# A minibinder against the C-terminal domain of methylmalonyl-CoA mutase

The starting design is a 92-residue minibinder that lays a β-sheet across several loops and neighboring helices of its target, the C-terminal domain/subunit of a Bacillota methylmalonyl-CoA mutase.

Target sequence: MRKIRVLVAKVGCDIHERGALTMLTVFRDAGMETIYTGRFQTEEGVVNAAITENVDVVCVSDLTGSLVIICRKIVDGLKKQGSDDIYVVCGGIITDQDRIELKEMGVAGAFGTGYPPEETVGFIQELVKDRLK

Starting binder: GKYQIREDKNRIQLIREDKVIFSLIKDNGNAMLSVDGEPMELSEKEYEKLKKELKKIRNNLIPIFEEGYKEISEKQFEKLSKEFKKAVKKVL

Here is the predicted structure of the unmutated complex.
């Protein structure tokens, strides 16, 4: 079985990396291959990296309240490139209304602050399990 | 470009050309302020004080307002941005 490949991304002006770095550590410890784009990426840059690196999942981290806007652009960008089989998940500050909007656009999972990082691993594993043959 | 305010029960945001430049959000007791991309956690008291001030400013500048996204003029946006930043300094 091949390893799950996850791209962790921070888009725009958000300077706070702690959540993203925690998720990288948690994903690596679970046996996933991880790619981190660093801070200050564009949505287009994230889409291009996800396709180039042939990832299973893009994980967007944001505390600026921008998750809906960022994720819409990434989901739409992946679809435009014919790569909408790449899952998008996200985490940060998320309202109940955001969760509705994120699911409507096709984001596979949305995790608020304080969500246990280990449970995110199980979610991703279940999400991609049929691809790991 | 396009200038918007988004407001609902637990959120007030200023958005310029698809970039959130000001955000006050509360979800399940977690309150977050972000100004020009710099997030800061708020206590419940800080959140309520700031929300009250921001709503006063928005009511003064946009007297007829329905929850959701509202496109506003550049002049309204600049006034809201300036007054919202003043309110942050006043309250916090």

The binder's Arg6, Arg11, Asp18 and Asp27 form salt bridges with the target. Its Ile25 and Met32 rest against target Ile93, while its Pro39 meets target His16 and Leu63.

All structures and outcomes here are computed, not measured. Each candidate carries replacements in the binder and is compared with the parent, the best design up to that point.

## 1. Asp27Glu/Gly37Ala

Binder loop residue Asp27 touches target Ile94 and Thr95 and pairs with Arg99, close to the like-charged Asp96. Binder Gly37 grazes target Cys13, Asp14, Ile15 and Thr64.

The candidate is predicted to bind more weakly. Glu27 keeps the salt bridge and hydrogen-bonds to the backbone of target Ile94, while Ala37 meets target Cys13. These reasonable contacts do not explain the loss.

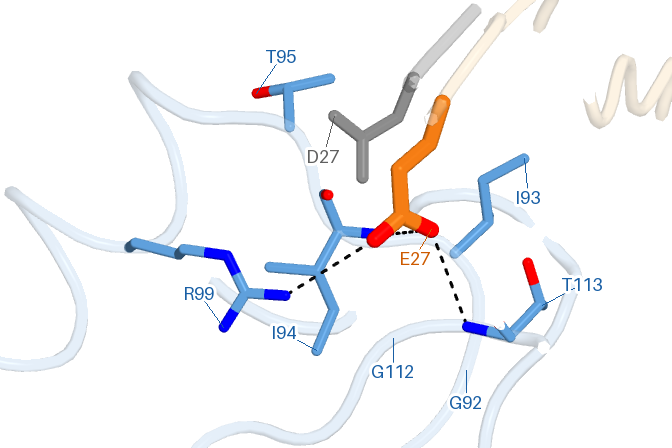
Asp27Glu near target Ile93, Ile94, Thr95 and Arg99, with the old side chain gray, the new one orange and target residues blue. Here and below, any dashes link polar atoms that lie close in one sampled model; the description keeps to bonds found in a majority of the models.

## 2. Asn60Val/Glu67Pro

Neither the binder's helical Asn60 nor its loop residue Glu67 has a lasting contact with the target.

Predicted binding is essentially unchanged, and the parent stays. The new residues also remain clear of the target, which probably accounts for the indifference.

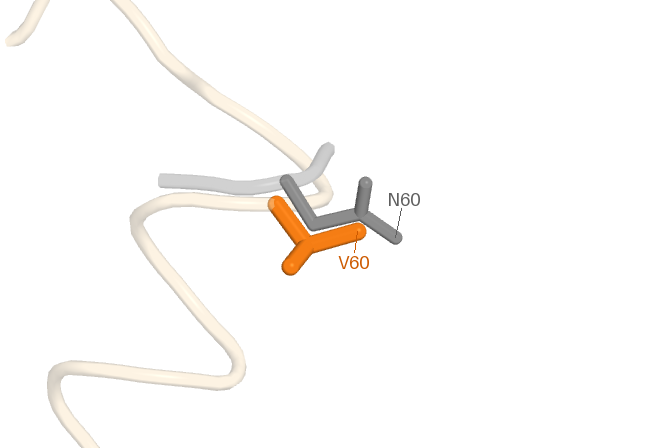
Asn60Val, with no target residue near enough to draw.

## 3. Val20Gln/Ser23Asn

On the binder's third strand, Val20 lies against target Ser66, and Ser23 brushes target Thr64 and Gly65.

The calculation strongly disfavors the pair and finds no reliable bound arrangement. Both side chains grow, perhaps beyond the room available where the sheet crosses this target loop.

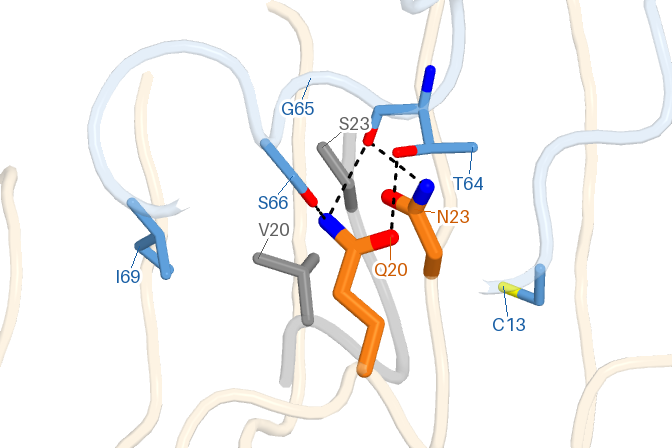
Val20Gln and Ser23Asn beside target Thr64, Gly65 and Ser66.

## 4. Arg11Lys/Asp18Val

Arg11, on the binder's second strand, hydrogen-bonds to target Thr95 and pairs with Asp98. Binder loop residue Asp18 forms a salt bridge with target Lys73.

Predicted binding is reduced. Lys11 retains the salt bridge and touches target Thr95 without the hydrogen bond, while Val18 only skims target Ile69 and Lys73. A nonpolar branch may be a poor neighbor for that lysine's charge.

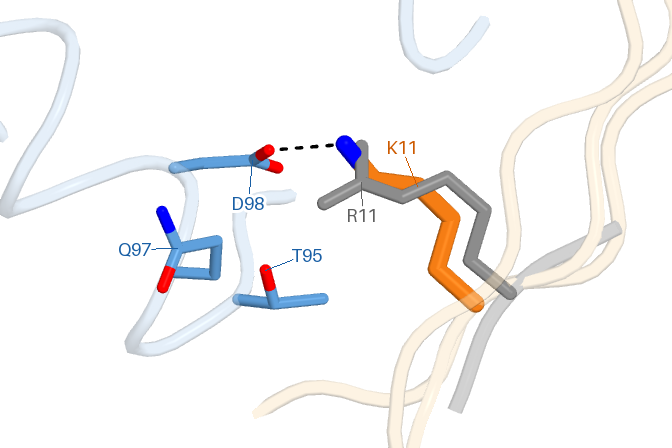
Arg11Lys near target Thr95, Gln97 and Asp98.

## 5. Asn30Leu/Pro39Gln

Binder loop residue Asn30 hydrogen-bonds to target Thr113. Pro39, on the binder's fifth strand, sits against target His16 and Leu63.

These replacements are predicted to diminish binding sharply, leaving no trustworthy model of the complex. Leucine's side chain cannot hydrogen-bond, and glutamine lacks proline's rigid ring, so either could be responsible.

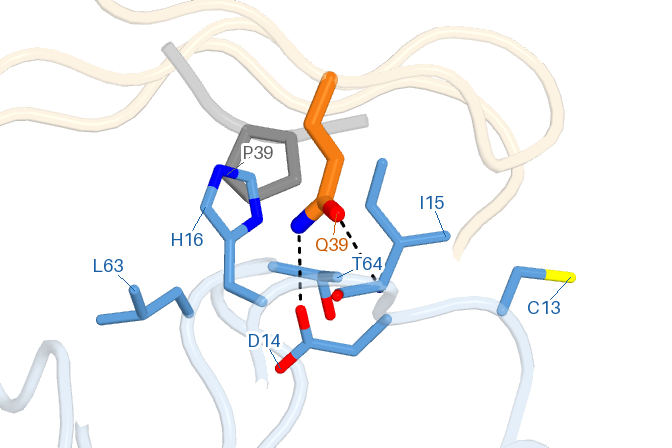
Pro39Gln beside target Ile15, His16 and Leu63.

## 6. Asp18Gln/Ser34Asn

Binder Asp18 pairs with target Lys73, and Ser34, on the binder's fourth strand, touches target Thr64.

The calculation disfavors this candidate. Gln18 trades the salt bridge for a hydrogen bond, and Asn34 still meets target Thr64. Elsewhere, binder Met32 leaves target Ile93 and binder Asp27 leaves target Arg99, so the cost may lie in a shift of the sheet.

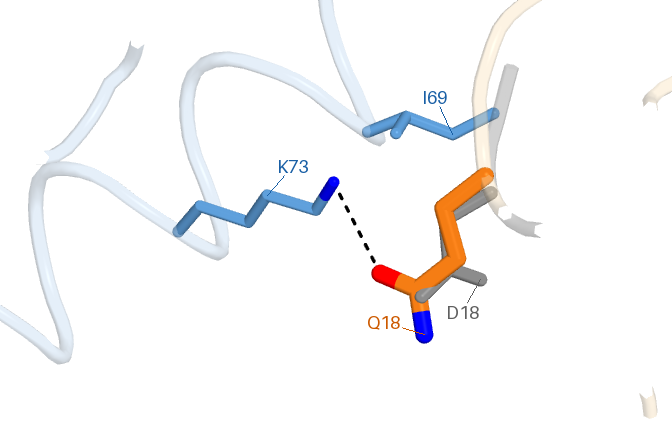
Asp18Gln near target Ile69 and Lys73.

## 7. Asp27Tyr/Pro39Leu

Binder Asp27 lies along target Ile94 and Thr95 and pairs with Arg99; binder Pro39 contacts target His16 and Leu63.

Weaker binding is predicted. Tyr27 gives up the salt bridge but hydrogen-bonds to target Asp96, and Leu39 additionally reaches target Thr64. The added contacts bring no net gain, possibly because compact side chains fit these sites better.

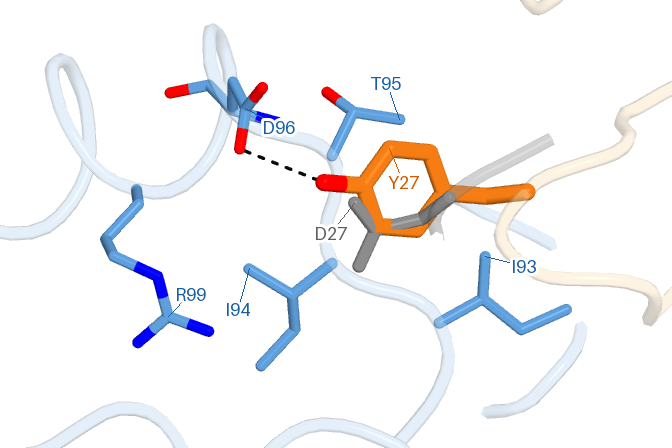
Asp27Tyr beside target Ile94, Thr95, Asp96 and Arg99.

## 8. Arg11Lys/Ile25Tyr

Binder Arg11 engages target Thr95 and Asp98, while Ile25, on the binder's third strand, makes a hydrophobic contact with target Ile93.

Predicted binding is greatly reduced, and the binder's placement becomes uncertain. Lys11 was compatible with a defined complex in candidate 4, so suspicion falls on the tyrosine, whose ring may crowd the interface.

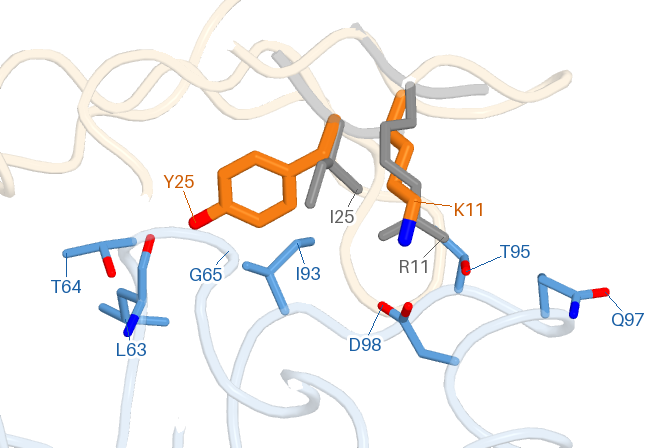
Arg11Lys and Ile25Tyr, overlaid on the parent's pose, near target Gly65, Ile93, Thr95 and Asp98.

## 9. Gln13Leu/Gly37Ala

Gln13, on the binder's second strand, hydrogen-bonds to the backbone of target Gly65. Binder Gly37 lightly touches the target around Cys13 and Thr64.

The pair is predicted to diminish binding. Leu13 hardly reaches target Gly65, and Ala37 again meets target Cys13. Leaving a backbone group without its polar partner is a plausible cost, although the alanine may contribute.

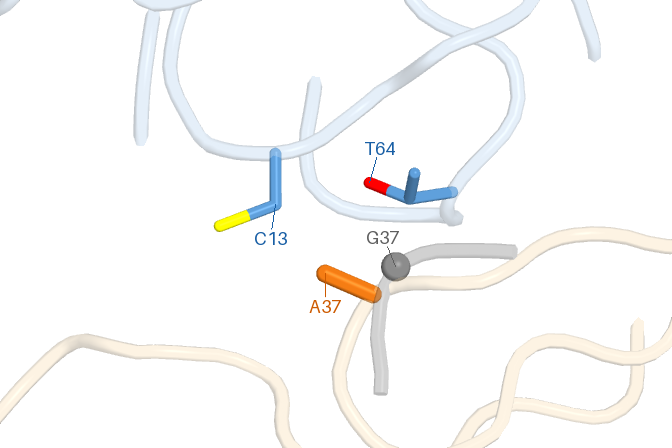
Gly37Ala near target Cys13 and Thr64.

## 10. Asn30Thr/Pro39Lys

Binder Asn30 hydrogen-bonds to target Thr113, and binder Pro39 rests on target His16 and Leu63.

This candidate is predicted to bind more weakly. Thr30 preserves its hydrogen bond, and Lys39 makes one to target His16 while still touching Leu63. With those partners retained, the loss may reflect a flexible chain replacing proline's ring.

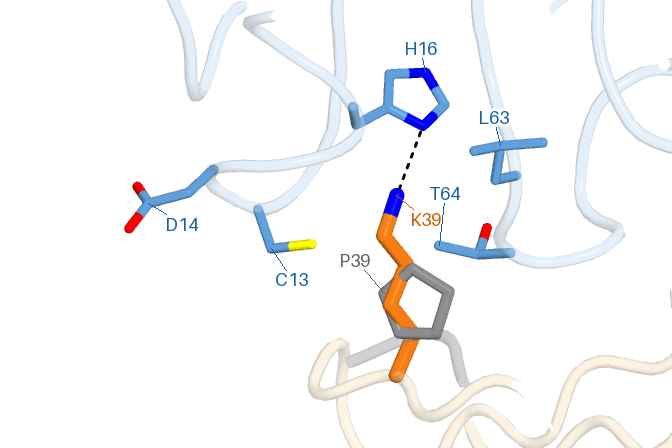
Pro39Lys beside target Asp14, His16 and Leu63.

## 11. Ile25Met/Asp27Phe

Binder Ile25 touches target Ile93, and nearby binder Asp27 contacts target Ile94, Thr95 and Arg99.

The combination is disfavored by the calculation. Met25 spans target Gly65 and Ile93, and Phe27 lies against target Ile93 and Thr95 with no polar bond. Extra hydrophobic bulk seems a poor exchange for aspartate's polarity.

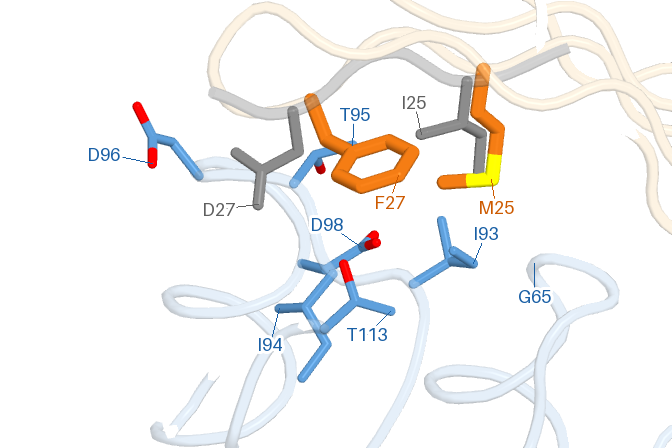
Ile25Met and Asp27Phe near target Gly65, Ile93 and Thr95.

## 12. Val20Ala/Ile25Val

The binder's Val20 and Ile25 contact target Ser66 and Ile93, respectively.

Much weaker binding is predicted, with no dependable docking geometry. Both replacements remove carbon from the same strand and may leave gaps. Taken with the larger residues already tried, this suggests a narrow size preference at one or both positions.

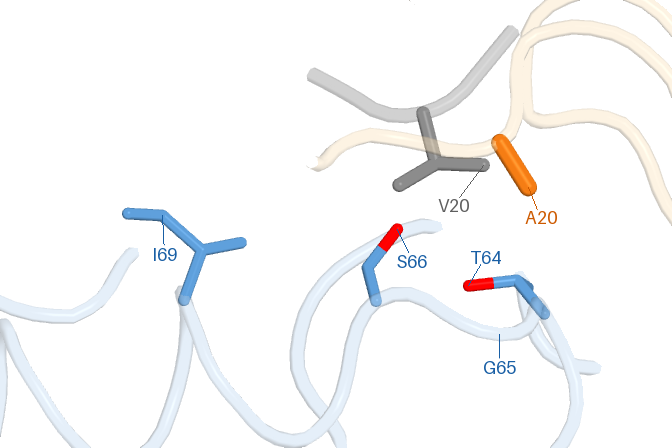
Val20Ala beside target Gly65, Ser66 and Ile69.

## 13. Asp18Val/Pro39Arg

Binder Asp18 pairs with target Lys73, while binder Pro39 meets target His16 and Leu63.

Predicted binding is severely reduced, and no convincing complex emerges. Val18 did not prevent docking in candidate 4, so the long, charged arginine may add a penalty where proline fitted compactly.

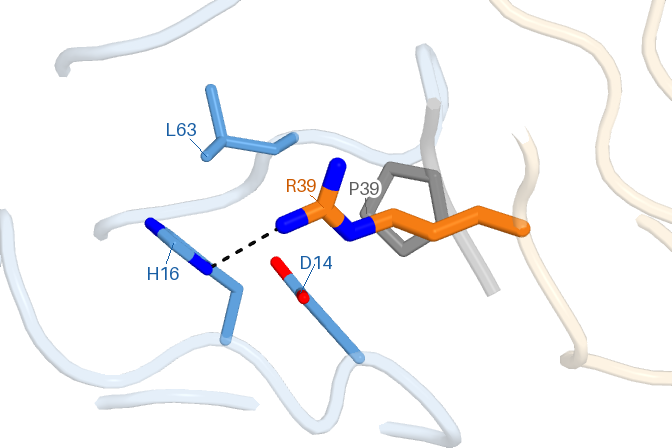
Pro39Arg near target Asp14, His16 and Leu63.

## 14. Arg6Ile/Asp36Pro

Arg6, on the binder's first strand, forms salt bridges with target Asp98 and Glu101. Binder loop residue Asp36 just reaches target Cys13.

The candidate is heavily disfavored, and the calculation cannot place it reliably. Isoleucine removes a positive charge facing an acidic helix, while proline may distort the binder's loop; the effects cannot be separated.

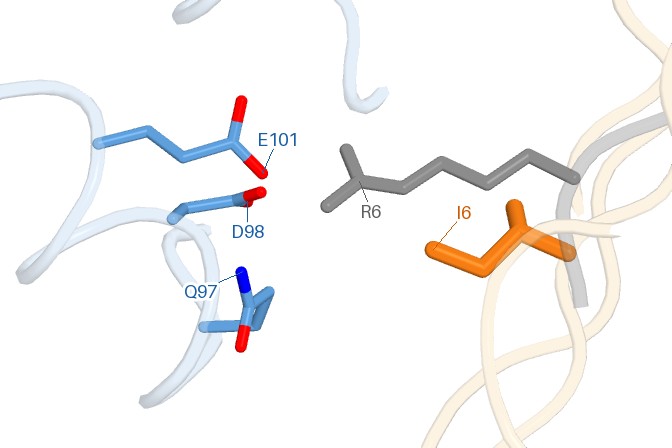
Arg6Ile beside target Gln97, Asp98 and Glu101.

## 15. Gln13Tyr/Gly37Asp

Binder Gln13 hydrogen-bonds to the target backbone at Gly65, and binder Gly37 skirts target Cys13 and Thr64.

The replacements are predicted to diminish binding markedly, with no well-defined bound position. A rigid aromatic ring may be unable to reproduce glutamine's close approach to the backbone, though this pair alone cannot establish that.

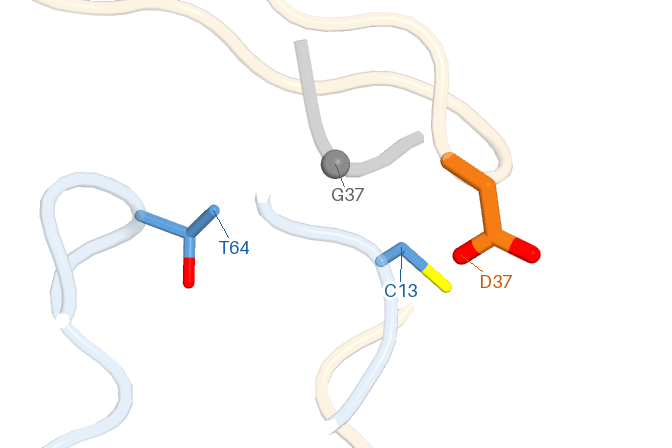
Gly37Asp near target Cys13 and Thr64.

## 16. Arg11Lys/Ile15Val

Binder Arg11 engages target Thr95 and Asp98. On the same strand, the binder's Ile15 touches Ile69 in a target helix.

The candidate is predicted to bind more tightly and becomes the parent, carrying both replacements forward. Lys11 keeps the salt bridge to target Asp98, and Val15 still contacts target Ile69. Binder Asp27 gains hydrogen bonds with target Thr113, while binder Arg6 and Asp18 lose their salt bridges.

The shorter valine may let the sheet settle differently. However, the Thr113 bonds also appeared with Lys11 in the disfavored candidate 4, so they cannot explain the gain alone.

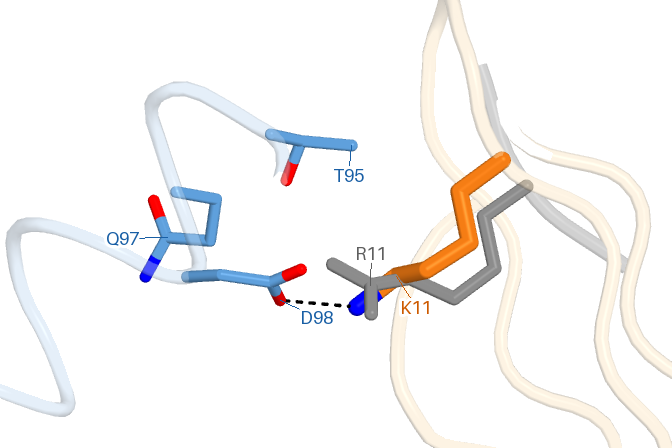
Arg11Lys beside target Thr95, Gln97 and Asp98.

## 17. Lys11Asn/Ile25Val

In the new parent, binder Lys11 touches target Thr95 and pairs with Asp98, and binder Ile25 rests against target Ile93.

Binding is predicted to be far weaker, and the docking is unresolved. Asparagine removes the charge and valine shortens a hydrophobic contact. Val25 also featured in candidate 12's steep decline, though again with a second replacement.

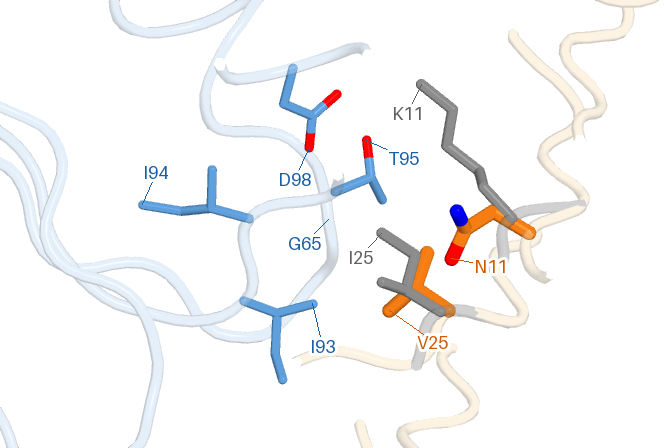
Lys11Asn and Ile25Val near target Ile93, Thr95 and Asp98.

## 18. Ser34Leu/Gly37Asp

Binder Ser34 contacts target Thr64, and binder Gly37 lies at the fringe of target Cys13, Asp14 and Thr64.

Predicted binding is about the same, so the parent is retained. Leu34 makes only glancing contacts with target Cys13, Thr64 and Ser66, while Asp37 meets Cys13. Aspartate is tolerated in this setting, which points toward Tyr13 as the likelier problem in candidate 15.

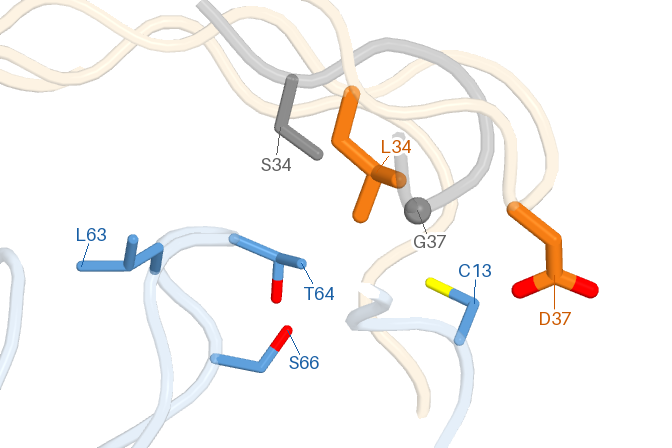
Ser34Leu and Gly37Asp beside target Cys13, Thr64 and Ser66.

## 19. Asn10Trp/Asn30Ser

Both positions lie in binder loops. Asn10 grazes target Thr95, while Asn30 touches and hydrogen-bonds to target Thr113.

The pair is predicted to boost binding, and both replacements are kept. Trp10 lies against target Thr95, and Ser30 retains the Thr113 hydrogen bond while adding one through its own backbone. Binder Asp8 now reaches target Thr95 and Gln97, and binder Ile25 reaches target Ile94, although binder Asp27 loses its salt bridge to target Arg99. The broad indole may cover more surface, and the small serine may allow a closer approach; neither is tested alone.

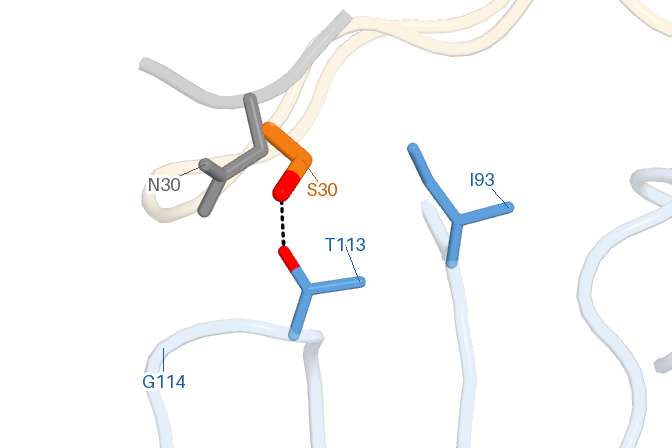
Asn30Ser near target Ile93, Thr113 and Gly114.

## The resulting design

Candidate 19 is the best overall. It carries Asn10Trp/Arg11Lys/Ile15Val/Asn30Ser and is predicted to bind far more tightly than the starting design, with a confidently modelled interface.

Final binder: GKYQIREDKWKIQLVREDKVIFSLIKDNGSAMLSVDGEPMELSEKEYEKLKKELKKIRNNLIPIFEEGYKEISEKQFEKLSKEFKKAVKKVL

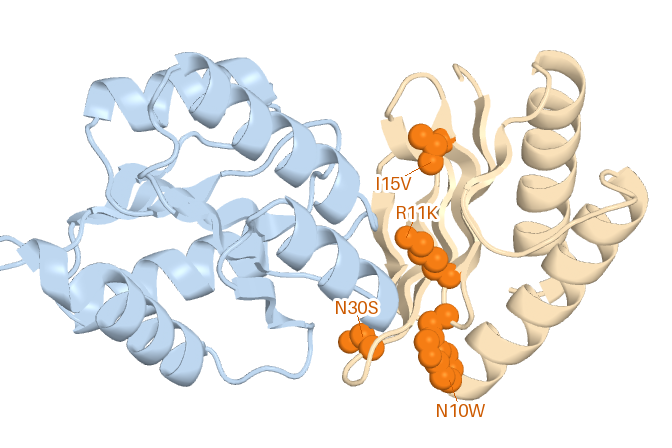
The whole final complex, with the target pale blue, the binder pale orange and side chains that differ from the start as orange spheres.

## What the predictions favor

Because replacements were made in pairs, the preferences at single positions remain inferences.

The target's Ile93–Thr95 loop is central. The predictions favor isoleucine at binder position 25, supported by Met32 against target Ile93 and Trp10 against target Thr95. Beside target Thr113, they favor small hydrogen-bonding residues, Asp27 and Ser30. A positive side chain at binder position 11 complements target Asp98, whereas the original salt bridges of binder Arg6, Asp18 and Asp27 can lapse, even though no candidate replacing those residues is favored.

Across the rest of the sheet, the calculation prefers compact nonpolar residues: binder Val15 against target Ile69, binder Val20 against target Ser66, and binder Pro39 against target His16 and Leu63. Binder Gln13 supplies a polar partner for the backbone of target Gly65.

The changes to avoid, by these predictions, are resizing binder positions 20 and 25, putting bulky residues at 27 or leucine at 30, removing the charge at 11, and replacing Gln13 or Pro39. The favored binder fits the target's loops closely, with its polar groups placed where they find partners.